Nanobody Mutations on the Strand-and-Helix Face of a Nudix Hydrolase Domain

A phenylalanine on the target's last helix, close to the end of the chain, is the most distinctive feature of this binding site: a large aromatic side chain with greasy neighbors. The target is a Nudix hydrolase domain-containing protein from Candidatus Magasanikbacteria, and the binder is a nanobody. The structures and binding effects described here are all calculated, not observed in experiments.

Target sequence: MRKIARAIIIRDNKLLVLKRVKNNETYWVFPGGGVEEGENDREALEREMTEETGFEVKAGEHFANYHFLVSYMDADEDFYLAEITGGIEGAGHGPEYEHVNEYEGTHEVDWIELSKLEEADLRPEEVKNKLIDFLEK

Starting binder sequence: QVQLQESGGGLVQAGGSLRLSCKASGIDVSKAKMTWYRQAPGKERELVALIFLPSFRRTVDSVKGRFTISRDNVQNTVYLEMNNLKPEDTAVYYCNAKKPDEDGGYWGQGTQVTVSS

Modelled complex:
Amino acid sequence: MRKIARAIIIRDNKLLVLKRVKNNETYWVFPGGGVEEGENDREALEREMTEETGFEVKAGEHFANYHFLVSYMDADEDFYLAEITGGIEGAGHGPEYEHVNEYEGTHEVDWIELSKLEEADLRPEEVKNKLIDFLEK
Amino acid sequence: QVQLQESGGGLVQAGGSLRLSCKASGIDVSKAKMTWYRQAPGKERELVALIFLPSFRRTVDSVKGRFTISRDNVQNTVYLEMNNLKPEDTAVYYCNAKKPDEDGGYWGQGTQVTVSS
């Protein structure tokens, strides 16, 4: 089972996301990535944010868990609220940030207005819906 | 134990102002969703304003421009500044705290606001 840590970052009434274009499909995901040996979820999240987005972030409270299970993959994703503390948007240098690998499609930092979250193809949808409910109730 | 204590309610003439306070203990207001609700006689409890994270605030349209939610993390207290009060703002005002990873929340006892014409 793979462990993944993801960030929920809200600024100026917008959610920080990664836009993916793969197989003629456009969708959004929460930024983050796999937890490596010797680090905890929050450390992984903070490292991945720098790599993917160029932002320095501080991880905060746990928000949700999402277990992804299909016939050949088993991943446990934990979502944390986080705050941007520094860095420069778009200064990331991780593998997904560079466009030299066409097998993975395009990958870029984006922001979704909170008022438009319901309409957006932000995955996983279960976590998106939990966030919308939390912000409205 | 989480406890929320509202204060600052009272009787005020229309056009007046009040500041409600919600002092929290057992929970960090900077890490929770803090919400003011109100309930008028014979009506259902309704959301008035909320504050979450450093930068997310929401206020319902009926009080927009008149009510402002704010937070003092050192005093662990949330405020509702109410200006240009109207008789229809008469209600019991409740503070609510909800942690991001919990299904339920915590409620204060409420404070009465009465706006006379």
């Amino acid at each position: 089972m793979r462990k993944i840590a993801r960030a929920i970052i809200i600024r100026d009434n917008k959610l920080l996301v990664l836009k993916r274009v793969k197989n003629n499909e456009t969708y959004w995901v929460f930024p983050g990535g796999g937890v490596e040996e010797g680090e905890n979820d929050r450390e992984a999240l903070e490292r991945e944010m720098t790599e993917e987005t160029g932002f320095e972030v501080k991880a905060g409270e746990h928000f949700a868990n999402y277990h992804f299970l299909v016939s050949y993959m088993d991943a446990d994703e934990d979502f944390y609220l986080a705050e941007i503390t520094g860095g420069i948007e778009g200064a990331g240098h991780g593998p997904e940030y560079e466009h030299v690998n066409e097998y993975e499609g395009t990958h870029e930092v984006d922001w979704i207005e909170l008022s438009k979250l319901e309409e957006a193809d932000l995955r996983p949808e279960e976590v998106k819906n939990k966030l919308i409910d939390f912000l409205e109730k | 134990q989480v406890q929320l204590q509202e204060s600052g309610g009272g009787l005020v003439q229309a056009g007046g102002s009040l500041r409600l306070s919600c002092k929290a203990s057992g929970i960090d207001v900077s890490k929770a969703k803090m919400t003011w609700y109100r309930q008028a006689p014979g009506k259902e409890r309704e959301l008035v304003a909320l504050i979450f994270l450093p930068s997310f605030r929401r206020t319902v349209d009926s009080v927009k421009g008149r009510f402002t939610i704010s937070r003092d993390n050192v005093q662990n207290t949330v405020y509702l500044e109410m200006n240009n009060l109207k008789p229809e703002d008469t209600a019991v005002y409740y503070c609510n705290a909800k942690k991001p990873d919990e299904d339920g929340g915590y409620w204060g006892q409420g404070t009465q606001v009465t706006v006379s014409s």

Numbering is sequential along each chain. The phenylalanine is target F134. Target residues I10, L81 and L135 extend the greasy surface, while E61, E83 and E136 supply negative charge around it. On the starting binder, F52, L53 and F56 of CDR2 cover much of the greasy area. K33 in CDR1 and R58 in CDR2 use their side chains to hydrogen-bond to the target's backbone, K31 pairs with target E61, and D101 in CDR3 reaches target H62. Each round is compared with the incumbent, the best design so far.

1. Relative to the incumbent, F56Y in CDR2 with K98Q in CDR3 is predicted to make the binder a better binder of the target. Residue 56 rests against target L114 and L135 both before and after, and residue 98 stays against F134. Tyrosine keeps the aromatic ring and adds a hydroxyl, while glutamine gives up lysine's charge. The contacts do not show which change matters. Both mutations are carried forward.

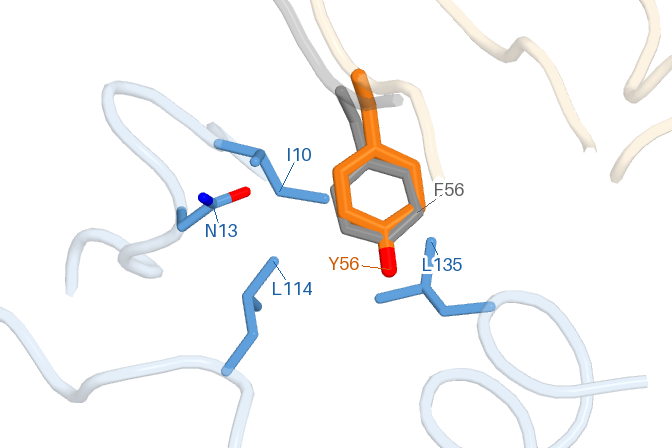
F56Y beside target residues I10, N13, L114 and L135, with the old side chain in gray, the new one in orange and the target's residues in blue. Here and below, any dashes link polar atoms that lie close in one sampled model; only those that persist from model to model count as bonds in the text.

2. Judged against the incumbent, K33T in CDR1 with D101W in CDR3 is predicted to confer greatly diminished binding to the target. K33 hydrogen-bonds to the backbone of target F134 and K137 and lies against F134; D101 hydrogen-bonds to H62 and touches F63. The variant has no reliable modelled placement, so its new contacts cannot be read. Threonine is probably too short to replace lysine's reach, though D101W may share the blame. The incumbent stays.

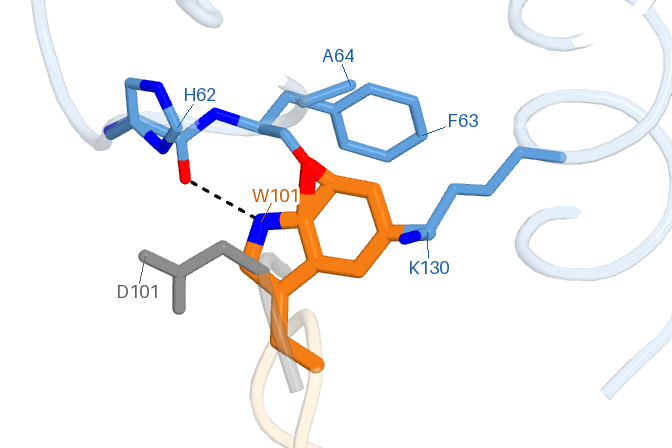
D101W near target residues H62, F63, A64 and K130.

3. Following R58S in CDR2 and D101E in CDR3, the complex with the target is predicted to be much less stable. R58 hydrogen-bonds to the backbone of target E136, whereas S58 finds no lasting partner. E101 keeps the hydrogen bond to H62 but loses touch with F63. Serine's short side chain likely cannot span the distance that arginine covers, although the two mutations are not separated. The incumbent stays.

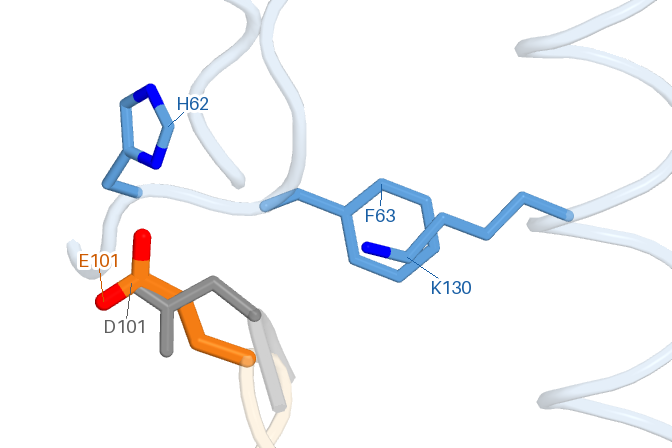
D101E near target residues H62, F63 and K130.

4. Variant K33H, P54E, Y56W and D101N on the binder; predicted affinity is greatly decreased relative to the incumbent. The incumbent's K33 holds the backbone of F134 and K137, P54 merely grazes target E83, Y56 covers L114 and L135, and D101 bonds to H62. The variant's pose is too uncertain to show what replaces these contacts. One likely fault is E54, which brings negative charge toward the acidic E83. The incumbent stays.

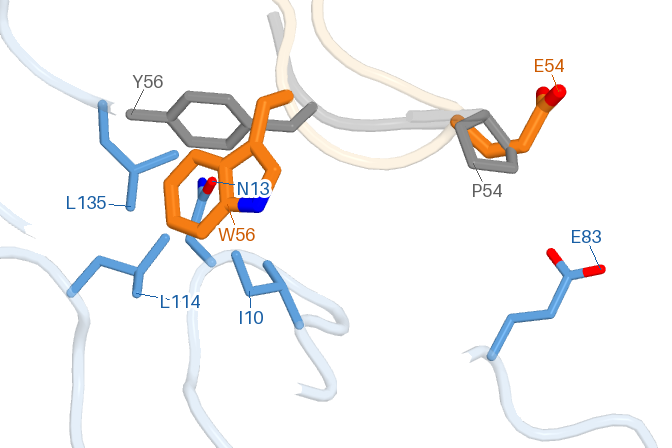
Y56W and P54E laid onto the earlier design's pose, with target residues I10, N13, E83, L114 and L135.

5. It is L50I, F52Y, L53Y and P54V, all in CDR2, that are being evaluated, and the resulting binder is predicted to be a far looser binder of the target than the incumbent. F52 sits against target L81, F134 and L135, and L53 against I10 and L81; L50 and P54 make only glancing contact. The new arrangement cannot be modelled with confidence. Perhaps the two tyrosines bring polar hydroxyls into a greasy area, but the mutations are tested only as a group. The incumbent stays.

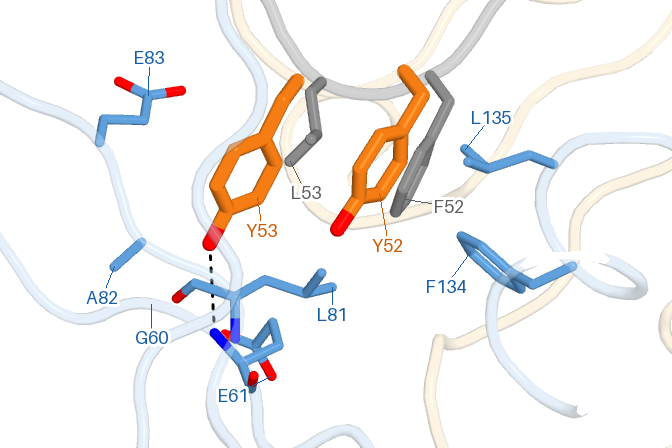
L53Y and F52Y near target residues G60, E61, L81, A82, E83, F134 and L135.

6. Once R57T in CDR2 and D101S in CDR3 are introduced, the binder is predicted to become a weaker binder. Residue 57 has no lasting target contact in either form. At 101, the hydrogen bond to H62 and the contact with F63 disappear, leaving serine only grazing H62. The shorter, uncharged side chain probably engages this edge less well, though R57T cannot be excluded as a contributor. The incumbent stays.

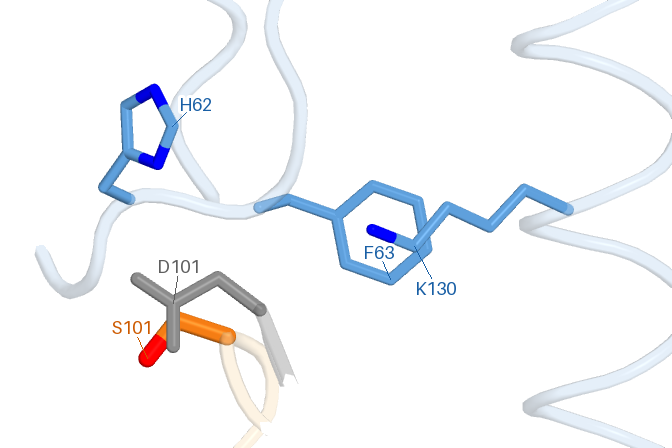
D101S near target residues H62, F63 and K130.

7. Relative to the incumbent, K31W in CDR1, R57T in CDR2, and Q98F and G104E in CDR3 are together predicted to make the binder a poorer binder of the target. W31 gives up the salt bridge with E61 but spreads across G60, E61, L81, A82 and E83. F98 stays on F134 and adds K137. Elsewhere, S55 and R58 gain hydrogen bonds to the backbone of I10 and L135, and D101 gains a salt bridge with K130 while leaving F63. Residues 57 and 104 have no lasting contact. These contacts do not explain the decline. The incumbent stays.

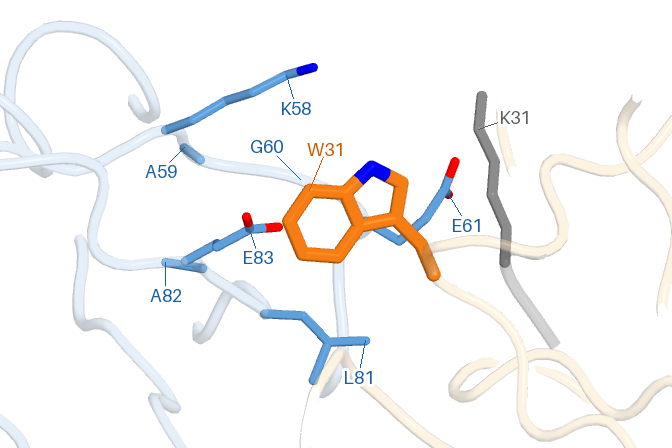
K31W near target residues K58, A59, G60, E61, L81, A82 and E83.

8. Judged against the incumbent, F52L with R58Y, both in CDR2, is predicted to confer greatly diminished binding to the target. L52 keeps F134 but loses L81 and L135. Y58 has no lasting contact, so R58's hydrogen bond to the backbone of E136 is gone. Leucine is smaller than phenylalanine and plausibly covers less of the greasy surface, but the two losses arrive together. The incumbent stays.

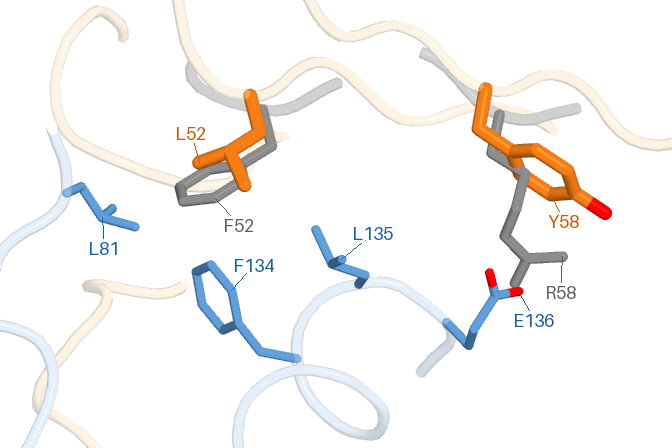
F52L and R58Y near target residues L81, F134, L135 and E136.

9. Following K31R in CDR1, L50I and F52Y in CDR2, and P100E in CDR3, the complex with the target is predicted to be much less stable. The incumbent pairs K31 with E61, spreads F52 over L81, F134 and L135, and sets P100 against L81. No trustworthy pose shows the replacements. A likely problem is E100, which puts a charge where proline met a greasy leucine, yet no single mutation can be singled out. The incumbent stays.

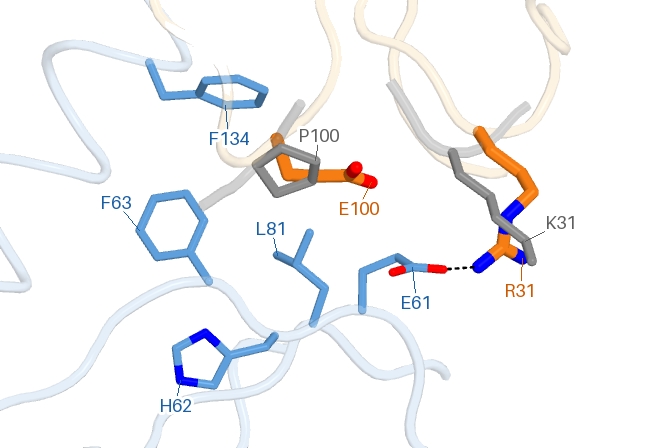
P100E and K31R near target residues E61, H62, F63, L81 and F134.

10. Variant F52Y and Y56D, both in CDR2, on the binder; predicted affinity is greatly decreased relative to the incumbent. F52 covers L81, F134 and L135, and Y56 covers L114 and L135, but the variant's own contacts remain unresolved. Aspartate is charged and has no ring, so it probably suits the two leucines poorly. F52Y may add to the damage. The incumbent stays.

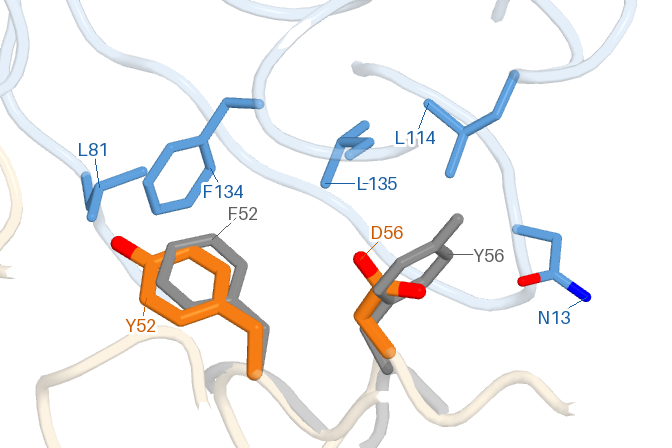
F52Y and Y56D laid onto the earlier design's pose, with target residues N13, L81, L114, F134 and L135.

11. It is L50I in CDR2 and D101G in CDR3 that are being evaluated, and the resulting binder is predicted to be about as tight a binder of the target as the incumbent. I50 rests against E136, where L50 only grazed L135. G101 loses H62 and F63, but its backbone hydrogen-bonds to K130. Y56 also gains a hydrogen bond to the backbone of L135. The new contacts may offset the lost ones. With no gain, neither mutation is carried forward.

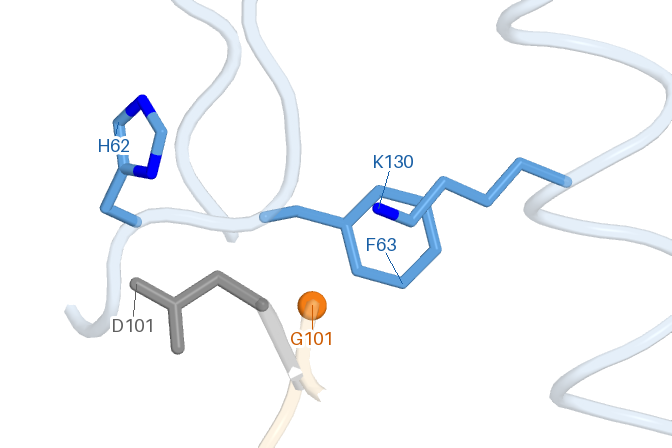
D101G near target residues H62, F63 and K130.

12. Once L50V, F52Y, L53S and Y56L are introduced in CDR2, the binder is predicted to become a much weaker binder. Y52 keeps L81 and F134 but loses L135; S53 trades I10 and L81 for a hydrogen bond to E83; L56 gains I10 but loses L114; V50 has no lasting contact. R58 gains a bond to the backbone of L135, while K31 loses its salt bridge and Q98 leaves F134. Small, polar serine probably makes a poor substitute for leucine here, though the changes are entangled. The incumbent stays.

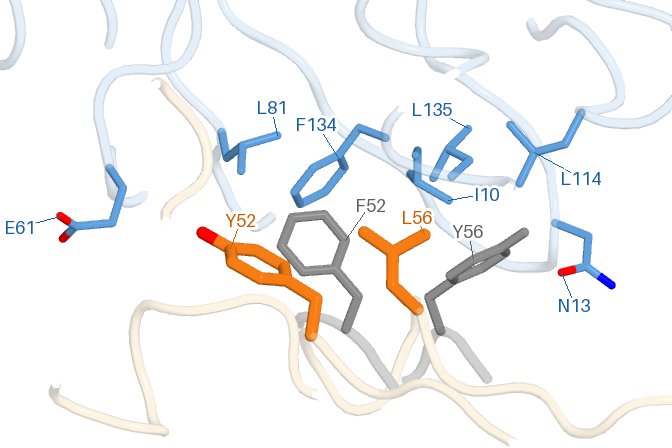
F52Y and Y56L near target residues I10, N13, E61, L81, L114, F134 and L135.

13. Relative to the incumbent, K31W in CDR1 with P54G in CDR2 is predicted to make the binder a better binder of the target. W31 gives up the salt bridge with E61 and covers a strip from K58 to E61 and from L81 to E83. G54 only grazes I10, D12 and E83. F52 adds I10, R58 adds the backbone of L135, and D101 pairs with K130. Tryptophan's broad ring may repay the lost charge pair, but round 7 shows that it does not guarantee a gain in other company. Both mutations are carried forward.

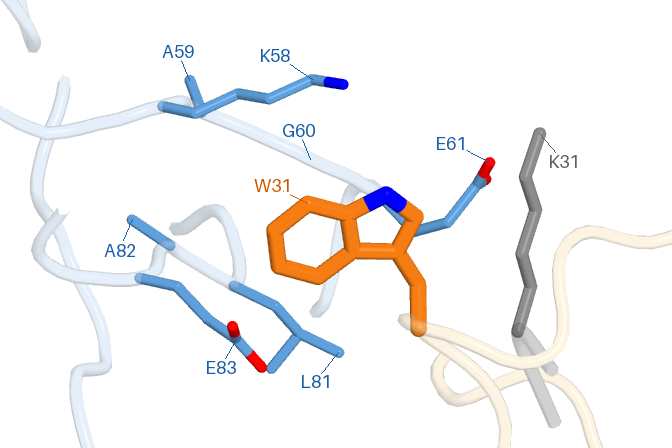
K31W near target residues K58, A59, G60, E61, L81, A82 and E83.

14. Judged against the incumbent, S30T in CDR1, L53R and Y56K in CDR2, and D101Q in CDR3 are together predicted to confer greatly diminished binding to the target. L53 lies against I8, I10, L81 and E83, Y56 covers L114 and L135, D101 engages H62, F63 and K130, and S30 grazes E83. The variant's pose is unreliable. Charged side chains at 53 and 56 probably fit the greasy surface badly, but the individual effects are unknown. The incumbent stays.

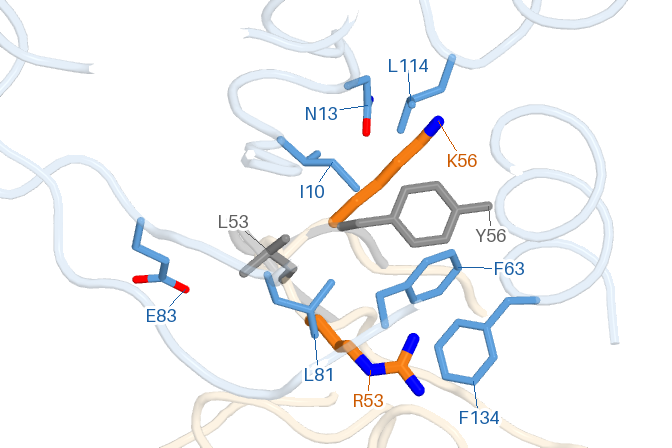
L53R and Y56K laid onto the earlier design's pose, with target residues I10, N13, F63, L81, E83, L114 and F134.

15. Following S30R in CDR1, S55N in CDR2, and K99R and D101T in CDR3, the complex with the target is predicted to be more stable. R30 settles against E83, which S30 only grazed. N55 has no lasting contact, and R99 grazes E61 and F134. T101 gives up the hydrogen bond to H62 and the salt bridge with K130, keeping only light contact with H62 and F63. Arginine's positive charge beside acidic E83 may help outweigh that loss, though the share of each mutation is unknown. All four are carried forward.

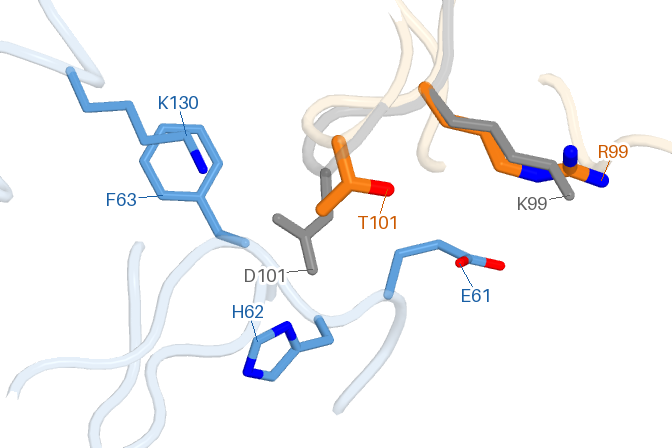
D101T and K99R near target residues E61, H62, F63 and K130.

The design from round 15 is the overall best, and it is predicted to bind far better than the starting binder.

Final binder sequence: QVQLQESGGGLVQAGGSLRLSCKASGIDVRWAKMTWYRQAPGKERELVALIFLGNYRRTVDSVKGRFTISRDNVQNTVYLEMNNLKPEDTAVYYCNAQRPTEDGGYWGQGTQVTVSS

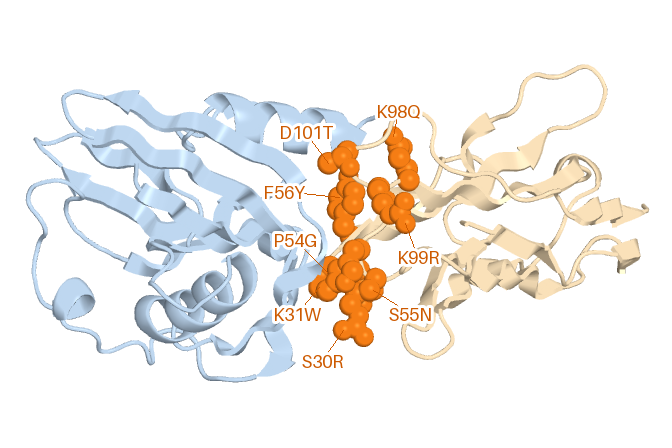
The whole final complex, with the target in pale blue, the binder in pale orange and the side chains that differ from the start shown as orange spheres.

What does this target want from a binder? The predictions favor a greasy CDR2 core: phenylalanine at 52 and leucine at 53, set against I10, L81 and the F134 region. Every replacement tried at either position accompanies a large predicted loss, always alongside other mutations. At 56, an aromatic residue seems to suit L114 and L135; tyrosine is the favored choice, while tryptophan, leucine, aspartate and lysine all appear in failing combinations.

Around this core, the predictions favor long, positively charged side chains that reach the target's backbone: lysine at 33 and arginine at 58. Near the acidic E83, arginine at 30 looks promising, and the framework's R71 forms a salt bridge there in the final model. Tryptophan at 31 can cover the neighboring strands, depending on its partners.

Position 101 is more forgiving: glycine and threonine both occur in designs that hold or gain predicted affinity, so aspartate is not essential. The main things to avoid are charge or small polar groups in the greasy core, short replacements at 33 and 58, and acidic residues at 54 or 100. Because most mutations were tested in groups, these remain leanings, not rules.